Target, adenylyl-sulfate kinase: MKILIMGMPETGKSTLANQICLELKAKLLNADQIREKFDDWDFTERGRIRQAYRMRDLAIFCDTKDGYVVCDFICPTPETRKIFNADFTVWVDTKGTDKYDDTNRLFTQPETYDFRVTTKDAQFWTPKICRLIEKTK

Starting antibody Fv: VH: QVQLQQSAAELARPGASVKMSCKASGYTFTDYIIHWVKQRPGQGLEWIGYILPEFNYAEYNQNFKDKTTLTADKSSSTAYMQLNSLTSEDSAVYYCARNDRGIPLAYWGQGTLVTVSA VL: DIVLTQSPASLAVSLGQRATISCRASESLLYDGVNRLNWFQQTPGQPPKLLIYGATNLASGVPARFSGSGSGTDFSLNIHPMEEDDTAMYFCQQSLILPRTFGGGTKLEIK

Backbone model:
């Protein structure tokens, strides 16, 4: 099962993703770490599309029988979300920073999602999210 | 120390395939991408593509997409490049190279010479 | 693809003098405060060796007589003072986008 944790930087997204990974015993894919590994800093539309395909393919490669893959990935646009094609989506809708990154400026509110997080409280949200994920499995 | 040891020179006929190796040591093989670079005699350098060994996942320069296959074997810490349907244009030295934490192409193998002759 | 144009194609410099090699990118290489341009040295029969990364940062073990400058689309490699061991080919390379691309090279010789 491929789980997307999407949202702007500095929203507590990574903290939440880590806790969900611990609870589910899941593999974590962090998009910023993947960009660093590939040394791919193209944040144009072309680069964002390539990153979405890459994250999709890596998540598929990590996906094991009865396992979970948690993807910590801004995934800012409807096109990148469609390409990534997660099985379960969490929108981290908390206050972030709005400086430093063209990707932040492009983040659009998701039209669809399975769970919305509204506060920076990973301990509160993690068990609720994980219960819903297990019901969807 | 980080080392990339490449396989010996290859002599092949047109239309054949060759598979060369790049054996990594001195670091955690699965943590870093391996680039492949072509250099024809007396010419510049061309980037072929790279592979992330953790997932056996490669991306290619469009010009090499149908010519090359990149793979990795985690158990032997070895990356491989296969060249298919060889022509004289494939006669070159082929390098593997690795980034270092935010420093591109910091470590290079010694190169593998491929000679394609009728 | 980002095209990197080096000049001159060939340069002869007397021992102790300054050598300057230029690299021009077809698109800006500056993103998030970092210029994604690198410089390599290659002696015959050897692999390329990284000299400069991020336009200005000296790679480990590279002598201080090598320096890089420039931003955006225009970059230079500077060698001062020129020494006998500096006879080689020099390549610029961009690591901003795929495919990675190299300049055509500059042959540097002792005059």
């Amino acid at each position: 099962m491929k789980i997307l944790i999407m949202g702007m930087p500095e929203t507590g997204k990574s903290t939440l993703a880590n806790q969900i990974c611990l609870e589910l015993k899941a593999k974590l894919l962090n998009a910023d770490q993947i960009r660093e590994k590939f040394d791919d800093w193209d944040f144009t539309e072309r680069g964002r599309i390539r990153q979405a395909y890459r994250m999709r393919d890596l998540a598929i490669f990590c996906d094991t029988k009865d396992g979970y893959v948690v993807c910590d990935f801004i995934c800012p646009t409807p096109e990148t979300r469609k390409i990534f094609n997660a099985d379960f989506t969490v929108w981290v809708d908390t206050k972030g920073t709005d400086k430093y990154d063209d990707t932040n400026r492009l983040f659009t509110q998701p039209e669809t999602y399975d769970f919305r997080v509204t506060t920076k409280d990973a301990q509160f949200w993690t068990p609720k999210i994980c219960r819903l994920i297990e019901k969807t499995k | 120390q980080v080392q990339l040891q490449q396989s010996a020179a290859e002599l092949a006929r047109p239309g054949a395939s060759v598979k060369m190796s790049c054996k990594a040591s001195g670091y955690t093989f699965t943590d870093y991408i391996i680039h492949w670079v072509k250099q024809r005699p007396g010419q510049g350098l061309e980037w072929i593509g790279y592979i992330l060994p953790e997932f056996n996942y490669a991306e290619y320069n469009q010009n090499f997409k149908d010519k090359t296959t990149l793979t990795a074997d985690k158990s032997s810490s070895t990356a491989y490049m296969q060249l298919n349907s060889l022509t004289s244009e494939d006669s070159a030295v082929y390098y593997c190279a690795r980034n270092d934490r935010g420093i591109p192409l910091a470590y290079w193998g010694q190169g593998t010479l491929v000679t394609v002759s009728a | 693809d980002i095209v990197l144009t080096q000049s001159p194609a060939s340069l002869a410099v007397s021992l102790g003098q300054r050598a300057t090699i230029s690299c021009r990118a077809s698109e800006s290489l500056l993103y998030d405060g970092v210029n994604r341009l690198n410089w390599f040295q290659q002696t015959p029969g050897q692999p390329p060796k990284l000299l400069i990364y991020g336009a200005t940062n000296l790679a480990s073990g590279v002598p201080a007589r090598f320096s890089g400058s420039g931003s955006g689309t225009d970059f230079s490699l500077n060698i001062h003072p020129m020494e006998e061991d500096d006879t080689a080919m020099y390549f610029c390379q961009q690591s901003l986008i795929l495919p990675r691309t190299f300049g055509g090279g500059t042959k540097l010789e002792i005059k």

The site comprised helical residues I34, K37, F38, R46, R50, R54, D57, L58, F61 and C62, strand residues K27 and L29, and a loop from D39 to F43. Antibody residues are marked VH or VL and numbered sequentially along each chain; unmarked residues belong to the target. All structures and binding effects were computed, not measured, and may be mistaken.

## Round 1

VH Y57W with VL R36I was predicted to be strongly deleterious. In CDR-H2, VH Y57 had lain against F38, R54, D57, L58 and F61, while VL R36 in CDR-L1 had met W41. The variant could not be placed reliably. Tryptophan may have been too bulky, or isoleucine too short to reach W41.

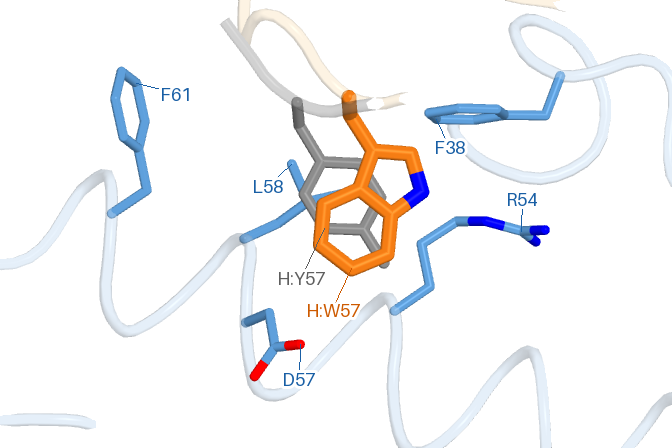
VH Y57W near target F38, R54, D57, L58 and F61, with the old side chain gray, the new orange and the target blue. In every panel, a dashed line is a polar contact in that particular model; the text goes by what most predictions agree on, which may be fewer bonds.

## Round 2

Pairing VH Y57L with VL L98A was also predicted to be strongly deleterious. No dependable pose emerged. The changes removed the aromatic ring beside F38 and shortened the CDR-L3 side chain resting on R50, and either could have cost packing.

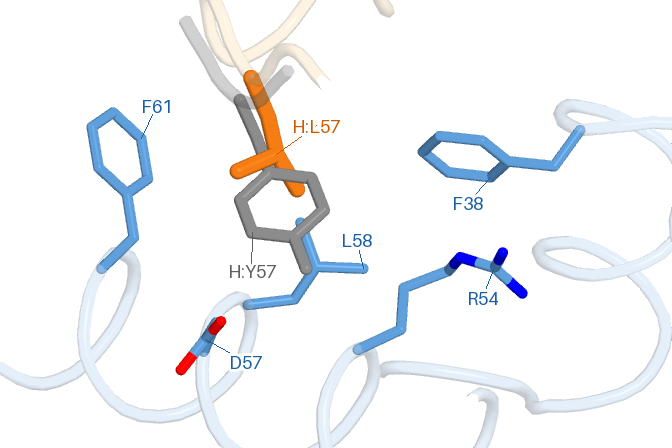
VH Y57L with target F38, R54, D57, L58 and F61.

## Round 3

The prediction for VH Y57R plus VH N99L was deleterious. The arginine formed a salt bridge with D57 but gave up the tyrosine's contacts with R54 and F61. In CDR-H3, VH N99 had grazed D39, and leucine only brushed K37 and D39. VL R100 also lost its hydrogen bond to the F38 backbone. The new charge pair apparently did not repay these losses.

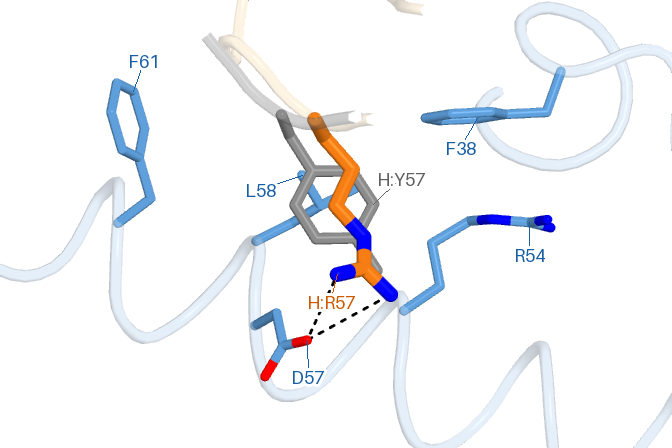
VH Y57R beside target F38, R54, D57, L58 and F61.

## Round 4

VH F55Y and VH Y57H together were predicted to be beneficial, and the variant became the parent sequence. VH Y55 kept the phenylalanine's contacts with L29, L58, F61 and C62, exchanging K27 for I34. VH H57 held F38, R54, D57 and L58 but released F61. A compact polar ring may suit that mix of charged and hydrophobic neighbors, though neither change was tested alone.

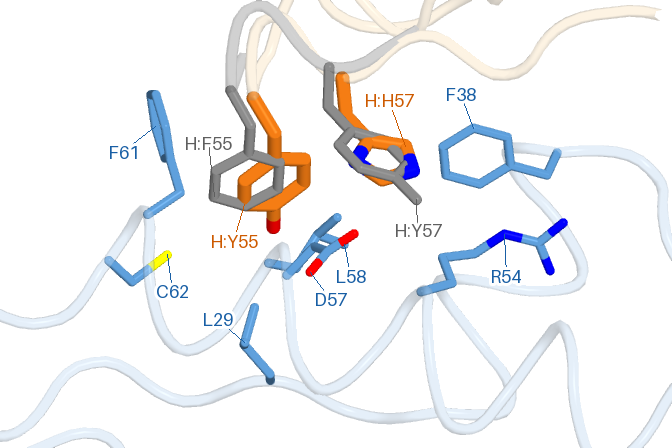
VH F55Y and VH Y57H among target L29, F38, R54, D57, L58, F61 and C62.

## Round 5

For VH E54Y with VH Y55W, the predicted effect was strongly deleterious. The binding pose became uncertain. Tyrosine could not reproduce the salt bridge from VH E54 to K37, and tryptophan may have crowded the hydrophobic patch around L58.

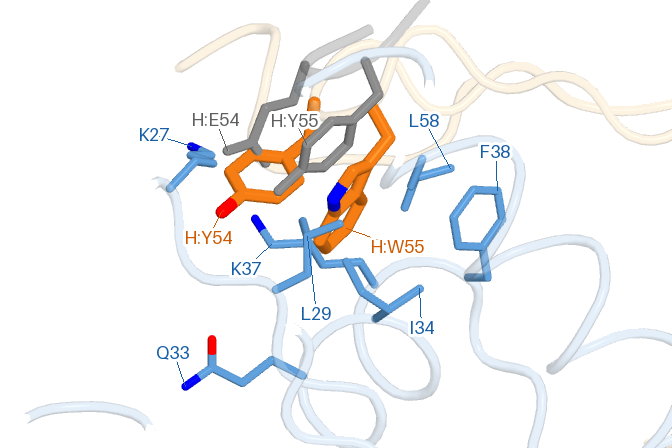
VH Y55W and VH E54Y laid onto the earlier pose, with target K27, L29, Q33, I34, K37, F38 and L58.

## Round 6

On its own, VH I33L was predicted to be beneficial and was carried forward. This CDR-H1 residue had touched F38, and as leucine it also reached K37. Elsewhere, VL L96 gained a backbone-to-backbone hydrogen bond with W41. Moving the side-chain branch outward may have let the antibody settle better against the target.

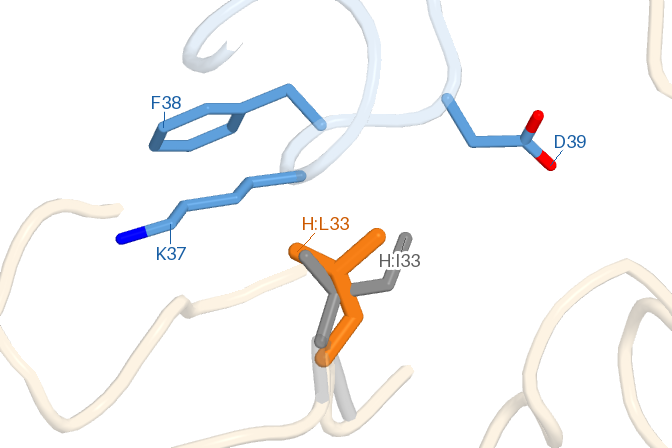
VH I33L next to target K37, F38 and D39.

## Round 7

VH Y55L was predicted to be strongly deleterious. The tyrosine had covered L29, I34, L58, F61 and C62, whereas leucine yielded no trustworthy pose. Hydrophobicity alone seemed insufficient, suggesting that this patch needed a broad, flat ring.

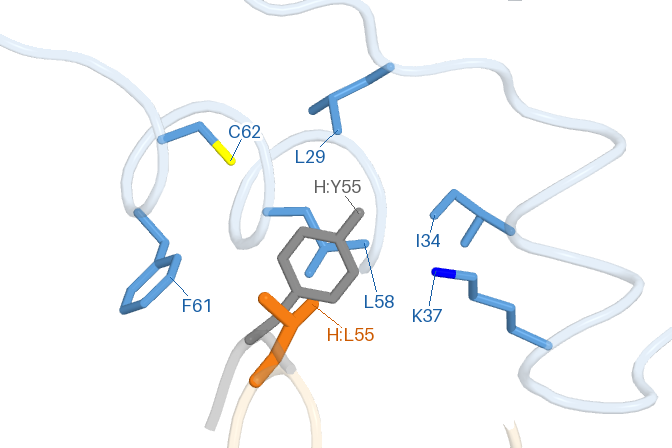
VH Y55L with target L29, I34, K37, L58, F61 and C62.

## Round 8

Combining VH N99H with VL R100K was predicted to be beneficial, and both entered the parent sequence. Histidine made fuller contact with D39 than asparagine had. Lysine preserved the arginine's salt bridge to D39 and hydrogen bond to its backbone. R46 gained a salt bridge with framework residue VL D1 and a hydrogen bond from the VL L98 backbone. The gain could not be assigned to either change.

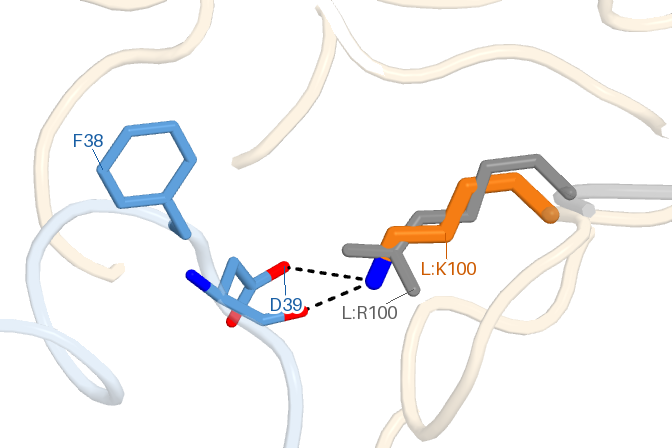
VL R100K beside target F38 and D39.

## Round 9

VH L52I plus VL I97L gave a strongly deleterious prediction. VH L52 had rested against K37 and F38, and VL I97 against D42, but the variant found no reliable placement. Both swaps preserved size and hydrophobicity, so branching may have mattered at one or both positions.

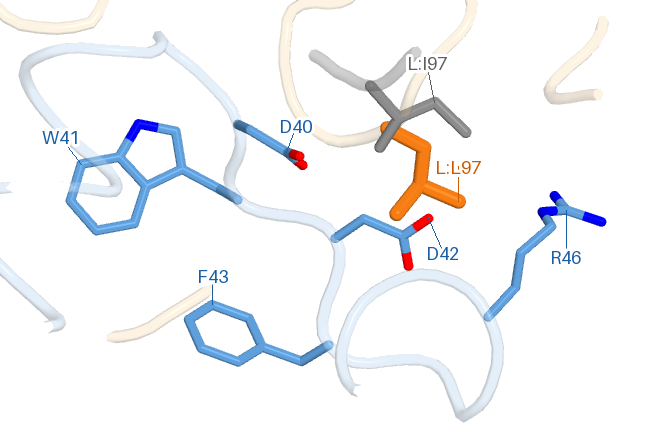
VL I97L near target D40, W41, D42, F43 and R46.

## Round 10

VH Y55F with VL L98I was predicted to be neutral, so the parent sequence stayed. Phenylalanine covered L29, L58, F61 and C62 as tyrosine did, and added I34, which the tyrosine no longer reached. VL I98 retained R50 but lost the backbone hydrogen bond to R46. The tyrosine hydroxyl appeared dispensable.

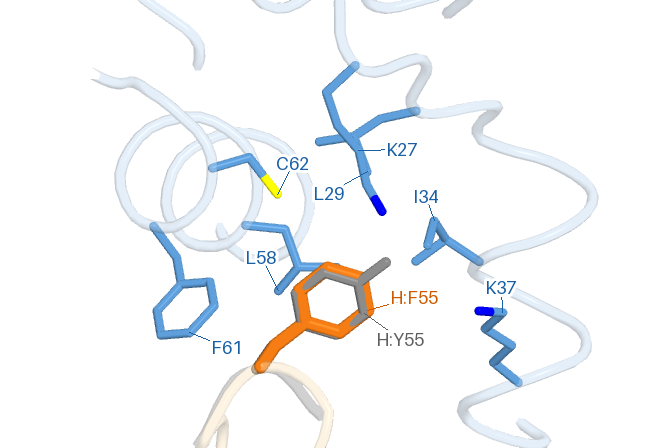
VH Y55F among target K27, L29, I34, K37, L58, F61 and C62.

## Round 11

The single change VL P99Y was predicted to be strongly deleterious. The proline had only skimmed R46, and tyrosine left the pose unresolved. So slight a contact did not explain the result; proline may instead have held CDR-L3 in shape.

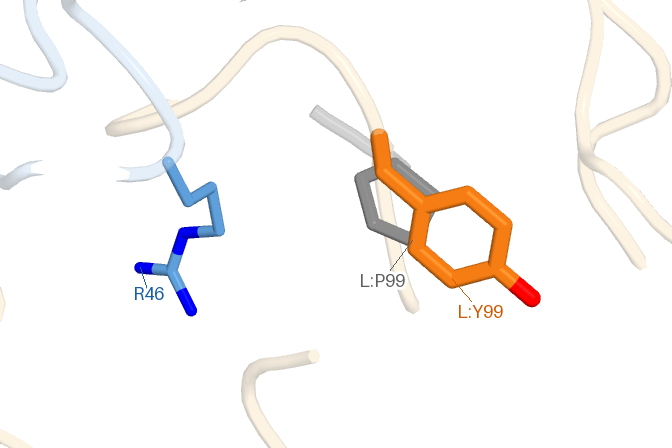
VL P99Y near target R46.

## Round 12

VL Y31H with VL L98I came out neutral in the prediction and was not kept. In CDR-L1, histidine met W41 and F43 just as tyrosine had, suggesting that either ring could serve. VL I98 again kept R50 and lost the bond to R46.

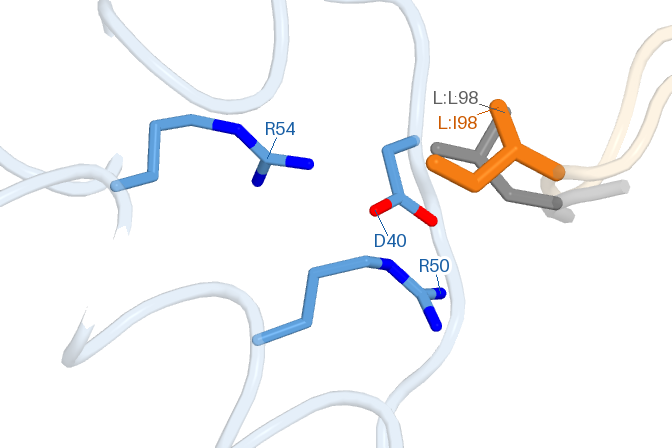
VL L98I with target D40, R50 and R54.

## Round 13

VH L52P was predicted to be strongly deleterious. Proline kept F38 but lost K37, and the VL L98 backbone bond to R46 disappeared. New contacts from VH Y55 to I34 and K37, and from VH E59 to F38, did not compensate. Proline may have distorted CDR-H2.

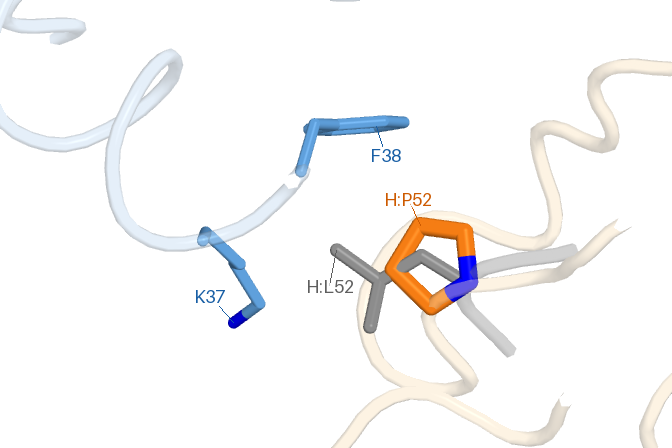
VH L52P beside target K37 and F38.

## Round 14

A strongly deleterious effect was predicted for VH Y50M with VL L96T. Methionine still touched F38 but could not replace the tyrosine's hydrogen bond to its backbone. Threonine lost the leucine's packing and backbone bond with W41, merely brushing W41 and D42. The VL D1 and VL L98 bonds to R46 also went. These losses apparently outweighed new contacts from VH E59 to F38 and VH R101 to E36, and relief of the like-charge approach between VH E59 and D40.

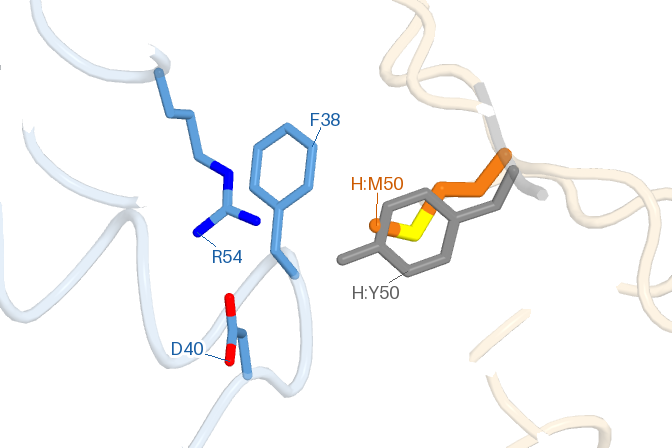
VH Y50M near target F38, D40 and R54.

## Round 15

VH P104A was predicted to be neutral and was not adopted. This CDR-H3 proline had grazed D39, while alanine made no lasting target contact. The position seemed to contribute little.

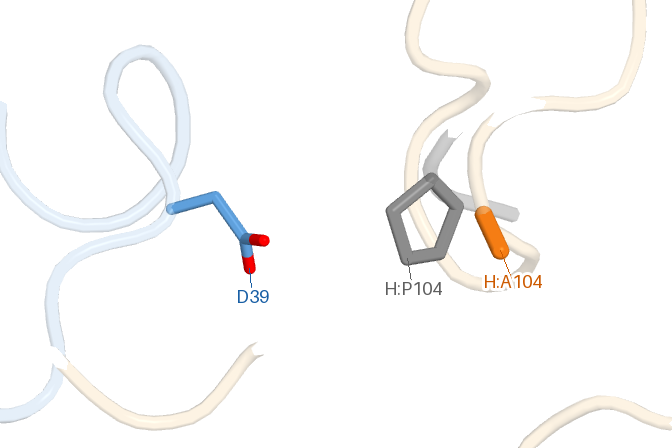
VH P104A near target D39.

## What the predictions favored

The best design came from round 8 and carried VH I33L, VH F55Y, VH Y57H, VH N99H and VL R100K. It was predicted to be a large improvement on the start, with a confidently modelled interface.

Final sequence: VH: QVQLQQSAAELARPGASVKMSCKASGYTFTDYLIHWVKQRPGQGLEWIGYILPEYNHAEYNQNFKDKTTLTADKSSSTAYMQLNSLTSEDSAVYYCARHDRGIPLAYWGQGTLVTVSA VL: DIVLTQSPASLAVSLGQRATISCRASESLLYDGVNRLNWFQQTPGQPPKLLIYGATNLASGVPARFSGSGSGTDFSLNIHPMEEDDTAMYFCQQSLILPKTFGGGTKLEIK

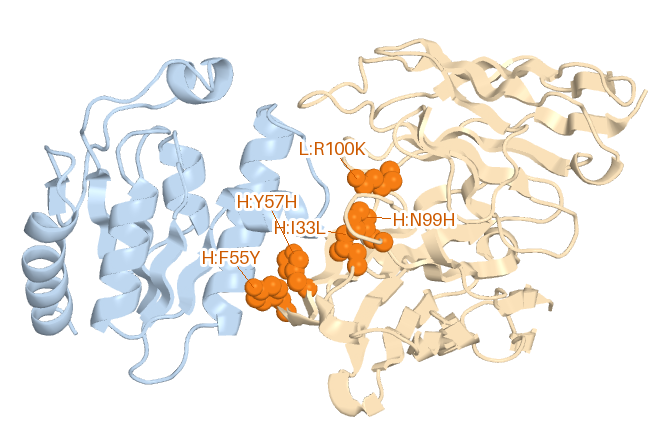
The final complex, target pale blue and antibody pale orange, with side chains that differ from the start as orange spheres.

The predictions favored surrounding F38 with leucines at VH 33 and VH 52, histidine at VH 57, and a tyrosine at VH 50 that bonded to its backbone. The patch formed by L29, L58, F61 and C62 suited tyrosine or phenylalanine at VH 55.

Along the target loop, the favored design placed VH H99 and a positive VL K100 at D39, VL L96 against W41, and a ring at VL 31 against W41 and F43. Acidic VH E54, VH E59 and VL D1 paired with K37, R54 and R46, while leucine or isoleucine at VL 98 met R50.

The clearest changes to avoid were leucine at VH 55, proline at VH 52 and tyrosine at VL 99. Tryptophan at VH 55 or VH 57, leucine or arginine at VH 57, and loss of VH Y50 or VH E54 were also disfavored, though each was tested only alongside another change.